A leucine sits where the target's opening strand meets a helix, on a surface it shares with a second helix and an arginine-bearing tail. The target is a DUF1844 domain-containing protein from Planctomycetota, and the binder is a nanobody, numbered sequentially along its chain. Nothing here is measured: every structure and every effect on binding is computed.

Target sequence: MPATIQAPLDMVESIAAMRLPPKADGYLQNLMDRNNEGDLTEQEREELEALVEISETIALLRSQALDLLGRRP

Starting nanobody: QVQLAESGGGLVQAGGSLRLSCAASGRLSGFNSLGWFRQAPGKERDFVAGIDVRSGVTYYADSVKGRFTITRDNYKNTLYLQMDSLKPEDTAVYYCKGTEIDRKIKIVTVVWGQGTLVTVSS

This is the structural model for those sequences.
Amino acid sequence: MPATIQAPLDMVESIAAMRLPPKADGYLQNLMDRNNEGDLTEQEREELEALVEISETIALLRSQALDLLGRRP
Amino acid sequence: QVQLAESGGGLVQAGGSLRLSCAASGRLSGFNSLGWFRQAPGKERDFVAGIDVRSGVTYYADSVKGRFTITRDNYKNTLYLQMDSLKPEDTAVYYCKGTEIDRKIKIVTVVWGQGTLVTVSS
Repeated sequence: MPATIQAPLDMVESIAAMRLPPKADGYLQNLMDRNNEGDLTEQEREELEALVEISETIALLRSQALDLLGRRP
Repeated sequence: QVQLAESGGGLVQAGGSLRLSCAASGRLSGFNSLGWFRQAPGKERDFVAGIDVRSGVTYYADSVKGRFTITRDNYKNTLYLQMDSLKPEDTAVYYCKGTEIDRKIKIVTVVWGQGTLVTVSS
């Protein structure tokens, strides 16, 4: 178990501010809403799955950066 | 470099209380934030409680809010976690963490203690 970890501040802060781009986020929200209504094509379902995976990856990276900064998750 | 060491873990029955301590080899006031994390077997290390050293503001995970209290004693140079109304779900190794942000050299430094085991039995 490492007792001490060091990281570049600018990099950690940039990751902590990372977001899905607004157009992608808007499309993701649209797909999620329509999925709840059963209104997706098979291709749109595949796109939803991909965008969810990307969004979850960004959320994980942001969480790790916030831990390094000592902020609450 | 500052080292952190936890103590106060042990076996306690559900509903009981424990107080964990985190001692530092240097001044705790040198950190920007201090906190407690825990790791249950087979799980990732999760946030429990934290304190912003400059402002004194405290933060808690939802699962411990109202039951755990983080405090810092500047005179004893010690961080505490008071754990009340303990549940079996609180069983974990508890770690003390300090974060230092040095804006001159643009480095974030995180220091962890070795951990102390807390076991809560039914």

The binder's CDR3 initially pairs backbone to backbone with the target's Ala3, Ile5, Ala7 and Leu9. All swaps are in the binder, and each mutant is compared with the parent sequence, meaning the best design so far.

## Mutant 1

Rank S33G+T99S+I101V against the parent sequence: which binds more strongly?

Prediction: The mutant appears stronger, and becomes the parent sequence. In CDR3, Thr99 rests against target Leu69 and Gly70, whereas Ser99 hydrogen-bonds to the Leu68 backbone. Val101 keeps isoleucine's contact with target Leu9 and adds Leu69, while binder Val108 gains Leu68. Position 33, in CDR1, remains peripheral. Three smaller residues may let the binder settle closer, though none earns individual credit.

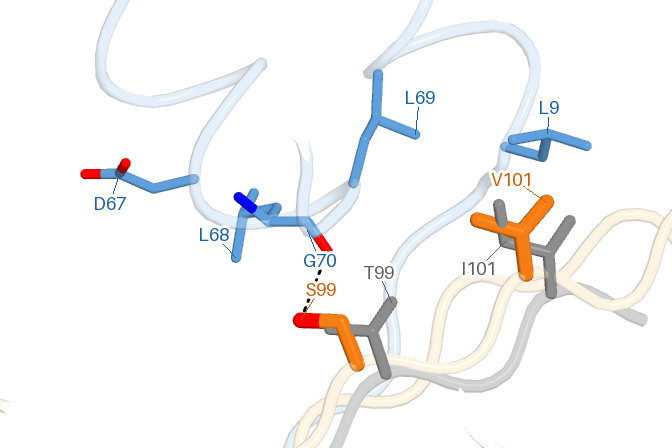
T99S+I101V near target Leu9, Leu68 and Leu69, with old side chains gray, new ones orange and target residues blue. Here and below, any dashes link polar atoms that lie close in one sampled model; the text goes by what most predictions agree on, which may be fewer bonds.

## Mutant 2

Categorise G33L+V108Y+V110Y: affinity-enhancing, affinity-reducing or affinity-neutral?

Prediction: Strongly affinity-reducing in the model, with no reliable pose. Both valines pair with the target's strand and touch Leu68, and Val108 also meets Leu9 and Val12. Tyrosines probably overfill this hydrophobic seam, and Leu33 may add crowding near target Gly70.

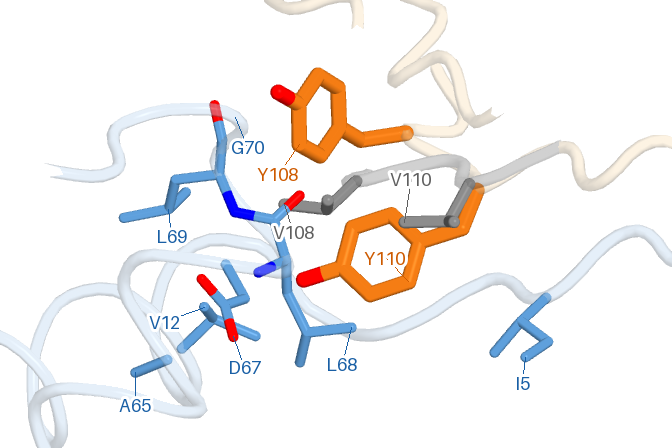
V108Y+V110Y laid onto the parent's pose, near target Ile5, Val12 and Leu68.

## Mutant 3

Assume N32M+G33P+V101I were introduced. Is binding predicted to drop?

Prediction: Yes, it is predicted to drop, and the binder's placement becomes uncertain. Ile101 adds a carbon where valine meets target Leu9 and Leu69, but the starting design accommodates isoleucine there. Suspicion therefore also falls on CDR1, which skims target Gly70 and which proline could reshape.

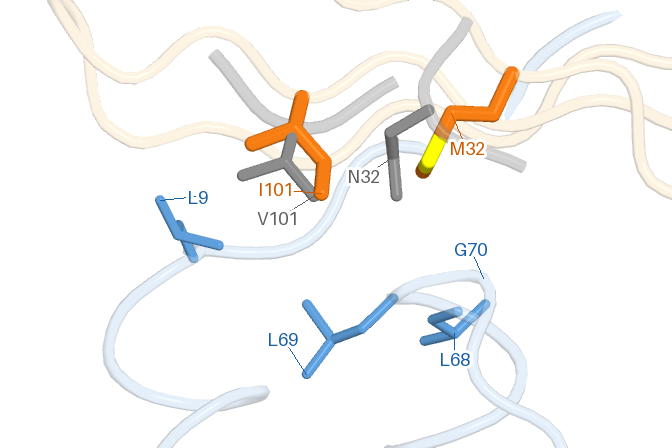
V101I+N32M near target Leu9, Leu69 and Gly70.

## Mutant 4

After R103Y+T109S, does the binder bind more or less avidly?

Prediction: Less avidly, it seems, with no dependable pose. Tyrosine cannot reproduce Arg103's salt bridge to target Glu13. Serine keeps the hydroxyl of Thr109, which hydrogen-bonds to and lies against target Gln6, but lacks its strand-favoring branch. This pair alone cannot show which change matters.

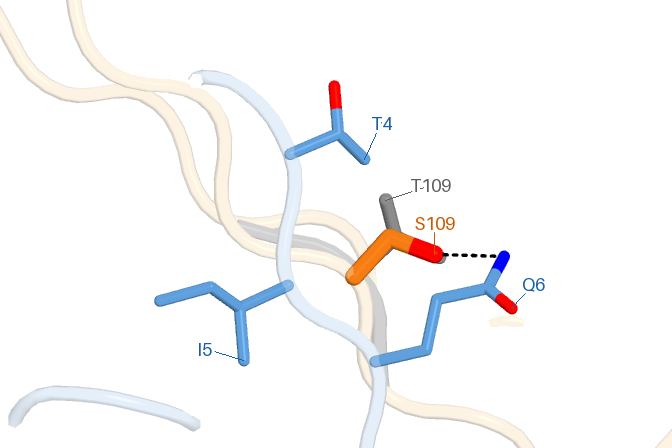
T109S beside target Thr4, Ile5 and Gln6.

## Mutant 5

Might Y59H+V108A+T109A be expected to bind more poorly?

Prediction: Yes, much poorer binding is expected, and the complex is unresolved. Alanines trim two branched strand residues, likely sacrificing packing on target Leu9, Val12, Leu68 and Gln6. In CDR2, histidine offers a smaller ring where Tyr59 meets target Arg72 and Pro73.

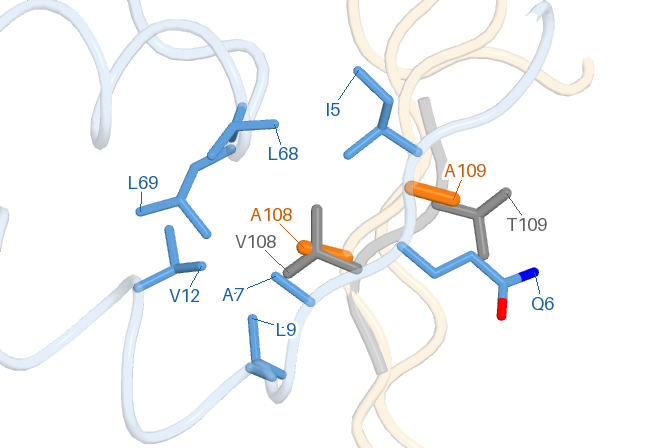
V108A+T109A near target Gln6, Leu9, Val12 and Leu68.

## Mutant 6

Rank V57S+R103Y against the parent sequence: which binds more strongly?

Prediction: Neither; they look equivalent, so the parent stays. Position 57, in CDR2, makes no lasting contact either way. Tyr103 gives up the salt bridge to target Glu13 but lies against Leu9, as binder Lys106 now does. Packing may offset the lost charge pair, which makes T109S the likelier liability in mutant 4.

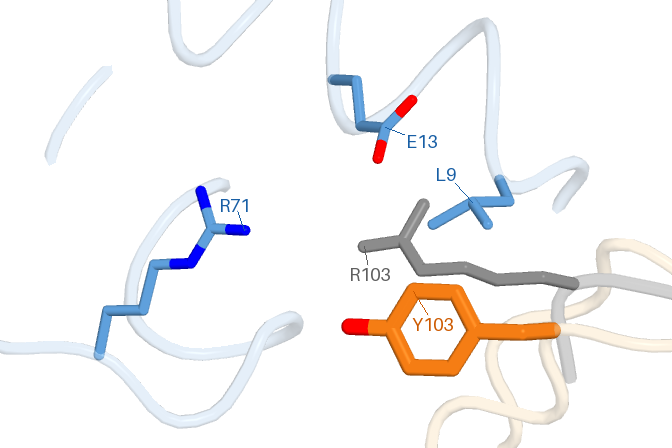
R103Y near target Leu9, Glu13 and Arg71.

## Mutant 7

Is N32D+S99F+V108I affinity-enhancing, affinity-reducing or affinity-neutral?

Prediction: Sharply affinity-reducing by computation, without a credible pose. Phenylalanine lacks Ser99's hydroxyl for the target's Leu68 backbone and needs far more room. Ile108 enlarges a residue already surrounded by target Leu9, Val12 and Leu68, and Asp32 adds charge near Leu69. Crowding is a plausible cause.

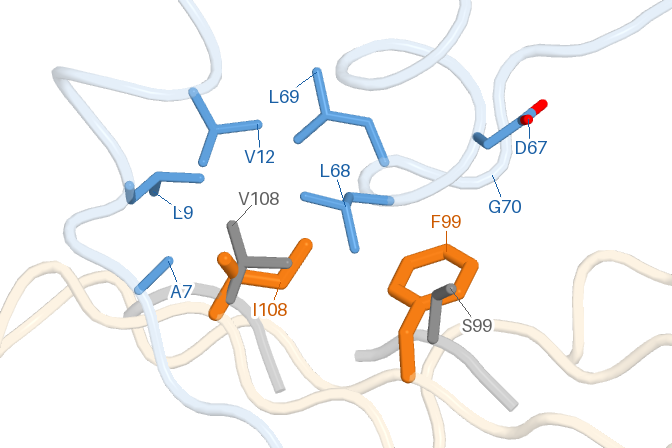
V108I+S99F near target Leu9, Val12 and Leu68.

## Mutant 8

Suppose I107V+T109I were introduced. Would binding drop?

Prediction: No, it is predicted to stay level, and the parent is kept. Val107 only grazes target Gln6, where isoleucine packs. Ile109 still packs on Gln6 without threonine's hydrogen bond, and binder Val110 loses its Leu68 contact. Both replacements are beta-branched, suggesting that strand-friendly shape matters more than that hydrogen bond.

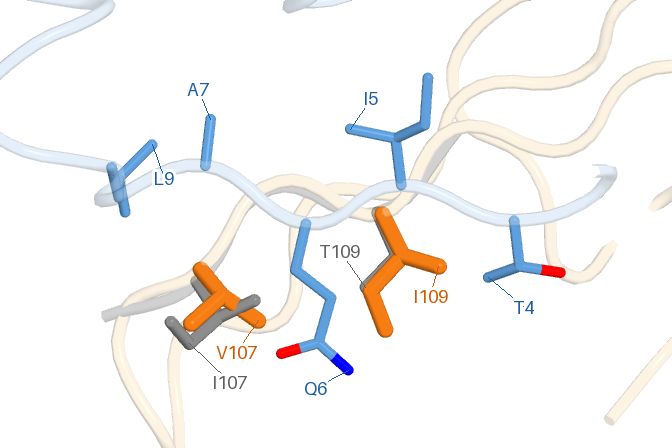
T109I+I107V along target Thr4, Gln6 and Ala7.

## Mutant 9

With N32Y+I107N, does the binder bind more or less avidly?

Prediction: Far less avidly, it seems, and no clear pose emerges. Asparagine replaces Ile107's packing surface against target Gln6 with a polar group less suited to strands. Tyr32 adds bulk near target Leu69 and Gly70. Either could be responsible.

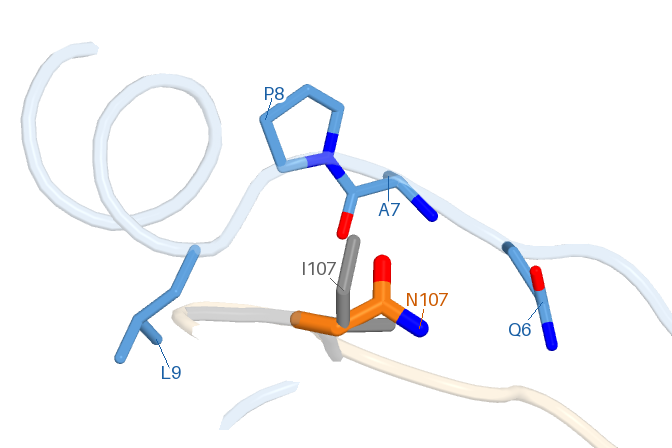
I107N near target Gln6, Ala7, Pro8 and Leu9.

## Mutant 10

Might S99M+R103D+T109K bind more poorly?

Prediction: Yes, far poorer binding is expected, with the placement undetermined. Met99 lacks the hydroxyl that reaches target Leu68. Asp103 turns attraction to target Glu13 into possible repulsion, and Lys109 removes the branched side chain beside Gln6.

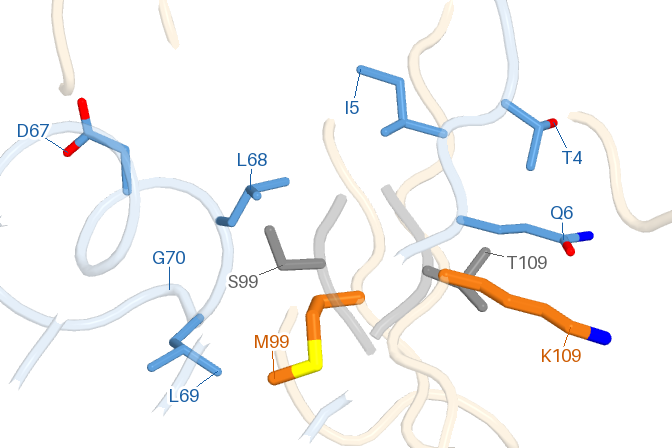
S99M+T109K near target Gln6, Asp67 and Leu68.

## Mutant 11

Which binds more strongly, D102G+T109G or the parent sequence?

Prediction: The parent, by a wide computed margin; the mutant finds no convincing pose. Asp102 only brushes target Leu9, but Thr109 both packs and hydrogen-bonds with Gln6. Two glycines probably also loosen CDR3, making strand pairing costlier.

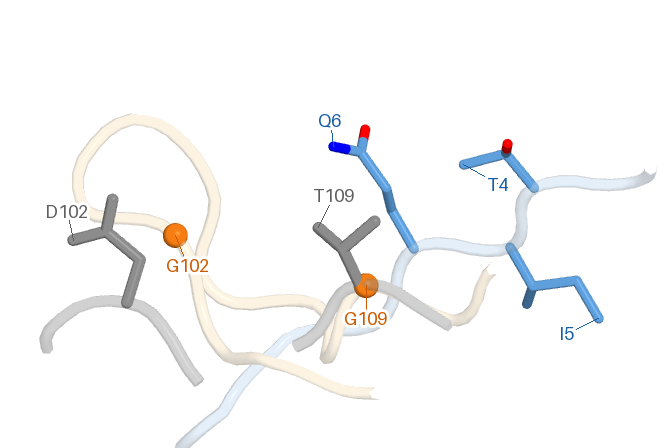
T109G+D102G laid onto the parent's pose, with target Thr4, Ile5 and Gln6.

## Mutant 12

Categorise G30N+D52A: affinity-enhancing, affinity-reducing or affinity-neutral?

Prediction: Strongly affinity-enhancing in the model, so this becomes the parent sequence. Position 30, in CDR1, has no steady contact before or after. In CDR2, Asp52 has none either, but Ala52 nestles against target Arg71. Binder Tyr59 shifts from target Arg72 to Asp67, packing and hydrogen-bonding there. Binder Val57 takes over the Arg72 contact as Phe47 leaves it, and Val108 loses Leu68. Removing a carboxylate that is costly to bury may let CDR2 approach, although the swaps are not tested separately.

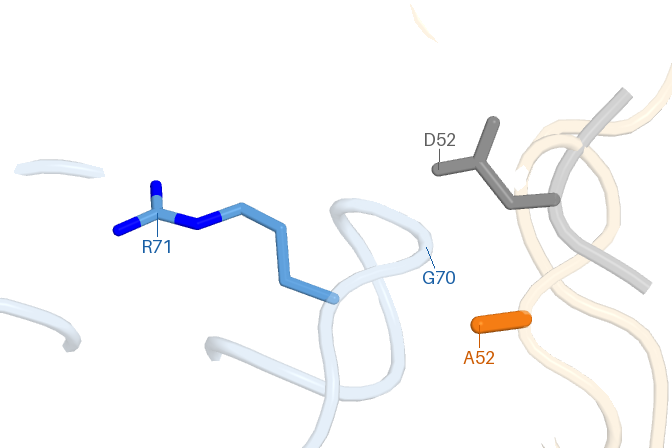
D52A beside target Gly70 and Arg71.

## Mutant 13

Assume S99N+V101F were introduced. Is binding predicted to drop?

Prediction: Yes, a steep drop is predicted, with no trustworthy pose. Ser99 now both hydrogen-bonds to and packs against target Leu68, while Val101 touches Leu9 and Leu69. Asparagine can also hydrogen-bond, but both replacements are larger and may not fit.

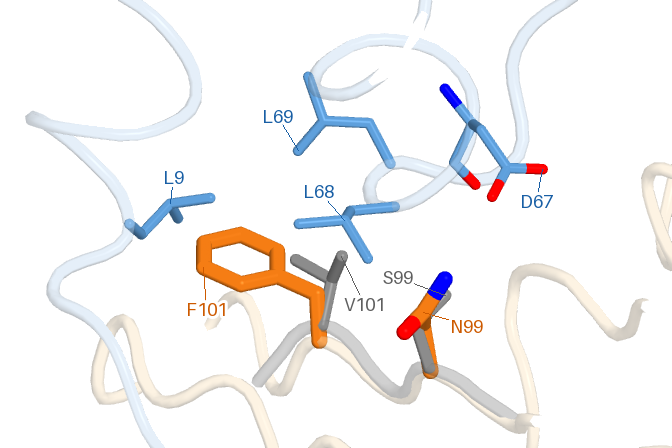
V101F+S99N laid onto the parent's pose, near target Leu9, Leu68 and Leu69.

## Mutant 14

After K97R+S99E, does the binder bind more or less avidly?

Prediction: Much less avidly, it seems, and the pose is in doubt. Lys97, at the base of CDR3, forms a salt bridge with target Asp67 and touches Leu68. Arginine preserves the charge but adds bulk. Glu99 probably suits the target's helix end poorly, since backbone carbonyls there need hydrogen-bond donors.

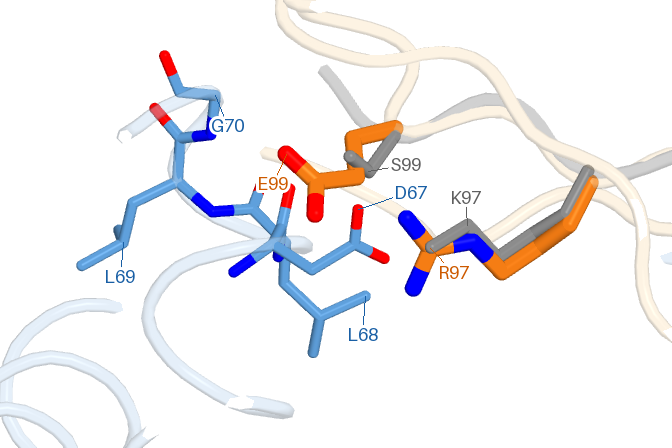
S99E+K97R laid onto the parent's pose, near target Asp67 and Leu68.

## Mutant 15

Might R54K+R103Y be expected to bind more poorly?

Prediction: No; it should bind better, and becomes the parent sequence. Position 54, in CDR2, makes no steady contact with either side chain. Tyr103 surrenders the salt bridge to target Glu13, keeps the Leu9 packing and hydrogen-bonds to Arg71. Binder Lys106 gains Leu9 packing, Ala52 gains Gly70, and Tyr59 trades Pro73 for Arg72, which Val57 releases. Mutant 6 lacks the Arg71 bond, so tyrosine's value may depend on the repositioned CDR2, though R54K could contribute.

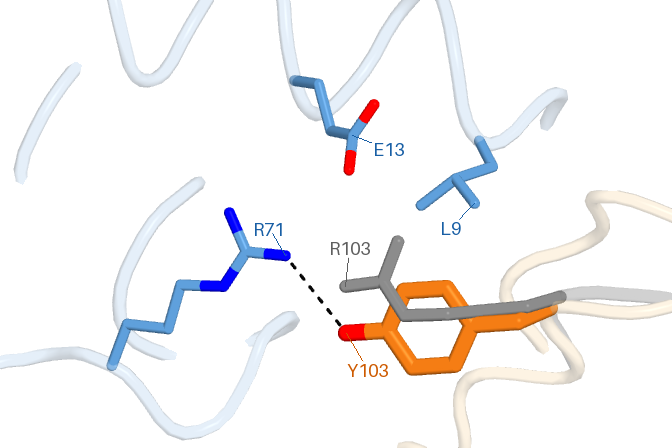
R103Y among target Leu9, Glu13 and Arg71.

## Mutant 16

Rank N32S+Y59L against the parent sequence: which binds more strongly?

Prediction: The parent appears far stronger. Ser32 skims the same target residues as asparagine. Leu59, however, loses tyrosine's hydrogen bond and packing with target Asp67, and only grazes Arg72 and Pro73. The missing ring and hydroxyl are the likelier explanation.

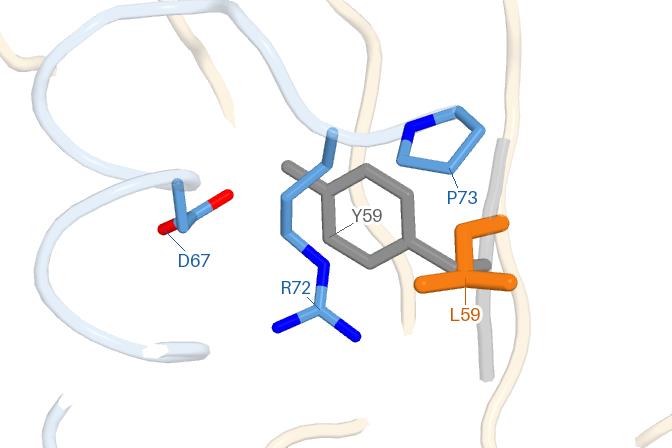
Y59L near target Asp67, Arg72 and Pro73.

## Mutant 17

Is N32T+Y59D affinity-enhancing, affinity-reducing or affinity-neutral?

Prediction: Heavily affinity-reducing, as modelled. Thr32 gains a hydrogen bond to the target's Leu68 backbone, and Asp59 forms a salt bridge with Arg72. Yet tyrosine's contacts with target Asp67 vanish, and the two aspartates may repel. New polar contacts evidently need not repay what they displace.

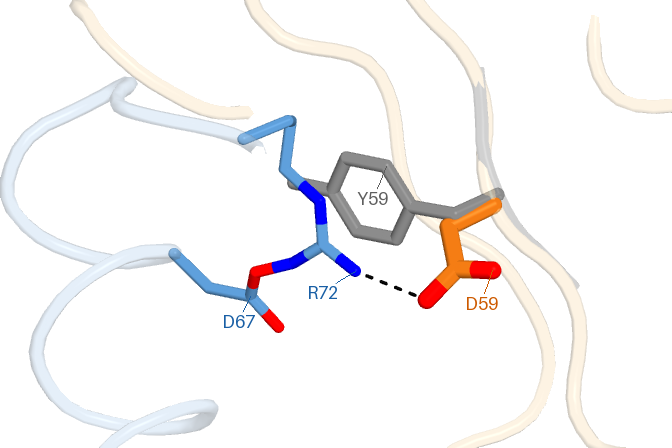
Y59D with target Asp67 and Arg72.

## Mutant 18

Suppose V101A+V108S were introduced. Would binding drop?

Prediction: Yes, it is predicted to fall sharply, leaving no well-defined pose. Val101 covers target Leu9 and Leu69, and Val108 covers Leu9 and Val12. Shrinking both, and making one polar, probably leaves this hydrophobic patch underpacked.

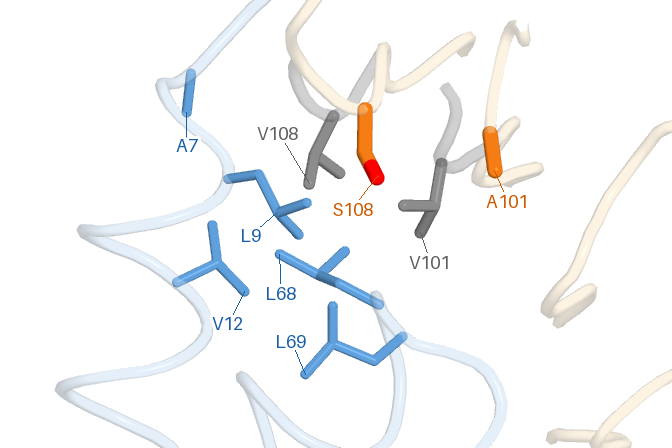
V108S+V101A laid onto the parent's pose, near target Leu9, Val12 and Leu69.

## Mutant 19

With Y59K+V101A, does the binder bind more or less avidly?

Prediction: Less avidly, it seems. Lys59 hydrogen-bonds to target Ser63 and forms a salt bridge with Asp67, but binder Lys97 loses its own bridge there, suggesting competition. Ala101 only brushes target Leu9 and Leu69. Binder Val110 loses Leu68, while Asn32 gains Leu69 and Val57 regains Arg72. A pose survives with V101A here, hinting that V108S does much of the damage in mutant 18.

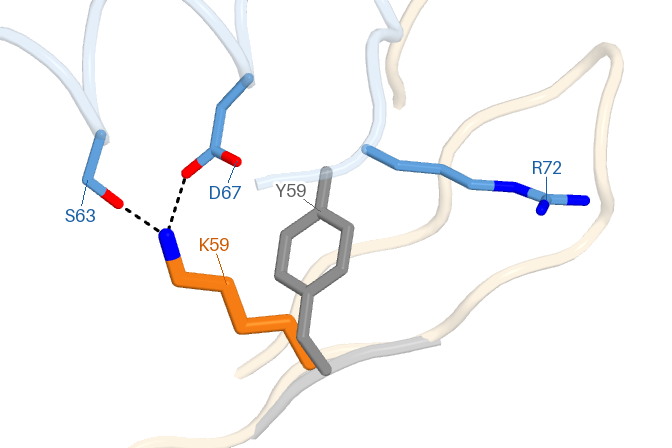
Y59K near target Ser63, Asp67 and Arg72.

## What the target wants

Mutant 15 is the best design overall, carrying G30N+S33G+D52A+R54K+T99S+I101V+R103Y. It is predicted to bind far better than the starting nanobody, with a confidently modelled interface.

Final sequence: QVQLAESGGGLVQAGGSLRLSCAASGRLSNFNGLGWFRQAPGKERDFVAGIAVKSGVTYYADSVKGRFTITRDNYKNTLYLQMDSLKPEDTAVYYCKGSEVDYKIKIVTVVWGQGTLVTVSS

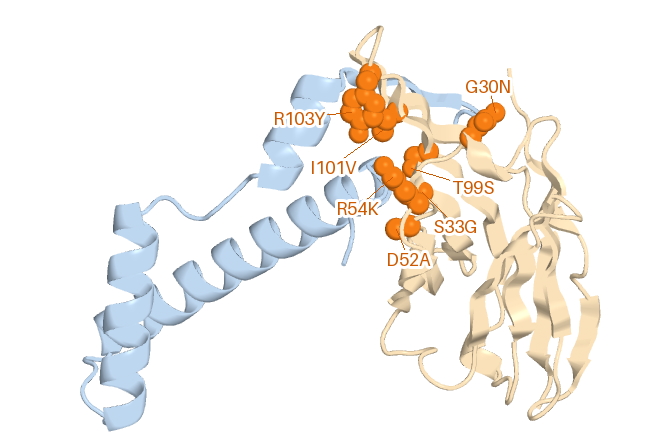
The final complex, with the target pale blue, the binder pale orange and side chains that differ from the start as orange spheres.

The predictions favor a CDR3 that pairs with the target's opening strand through binder Lys106, Val108 and Val110, continued by framework Trp112. Positions 107 and 109 suit beta-branched residues beside target Gln6. Valines at 101, 108 and 110 suit the hydrophobic patch formed by target Leu9, Val12, Leu68 and Leu69.

At the target's helix end and tail, they favor binder Ser99 against the Leu68 backbone, Lys97 and Tyr59 against Asp67, and a small, uncharged Ala52 by Gly70. In that setting, binder Tyr103 usefully spans target Leu9 and Arg71.

They disfavor bulky residues at binder position 99, aromatic or undersized replacements for the valines, unbranched residues at 107 and 109, and replacing Tyr59, even for a salt bridge. Because every mutant combines swaps, these single-position preferences remain inferences.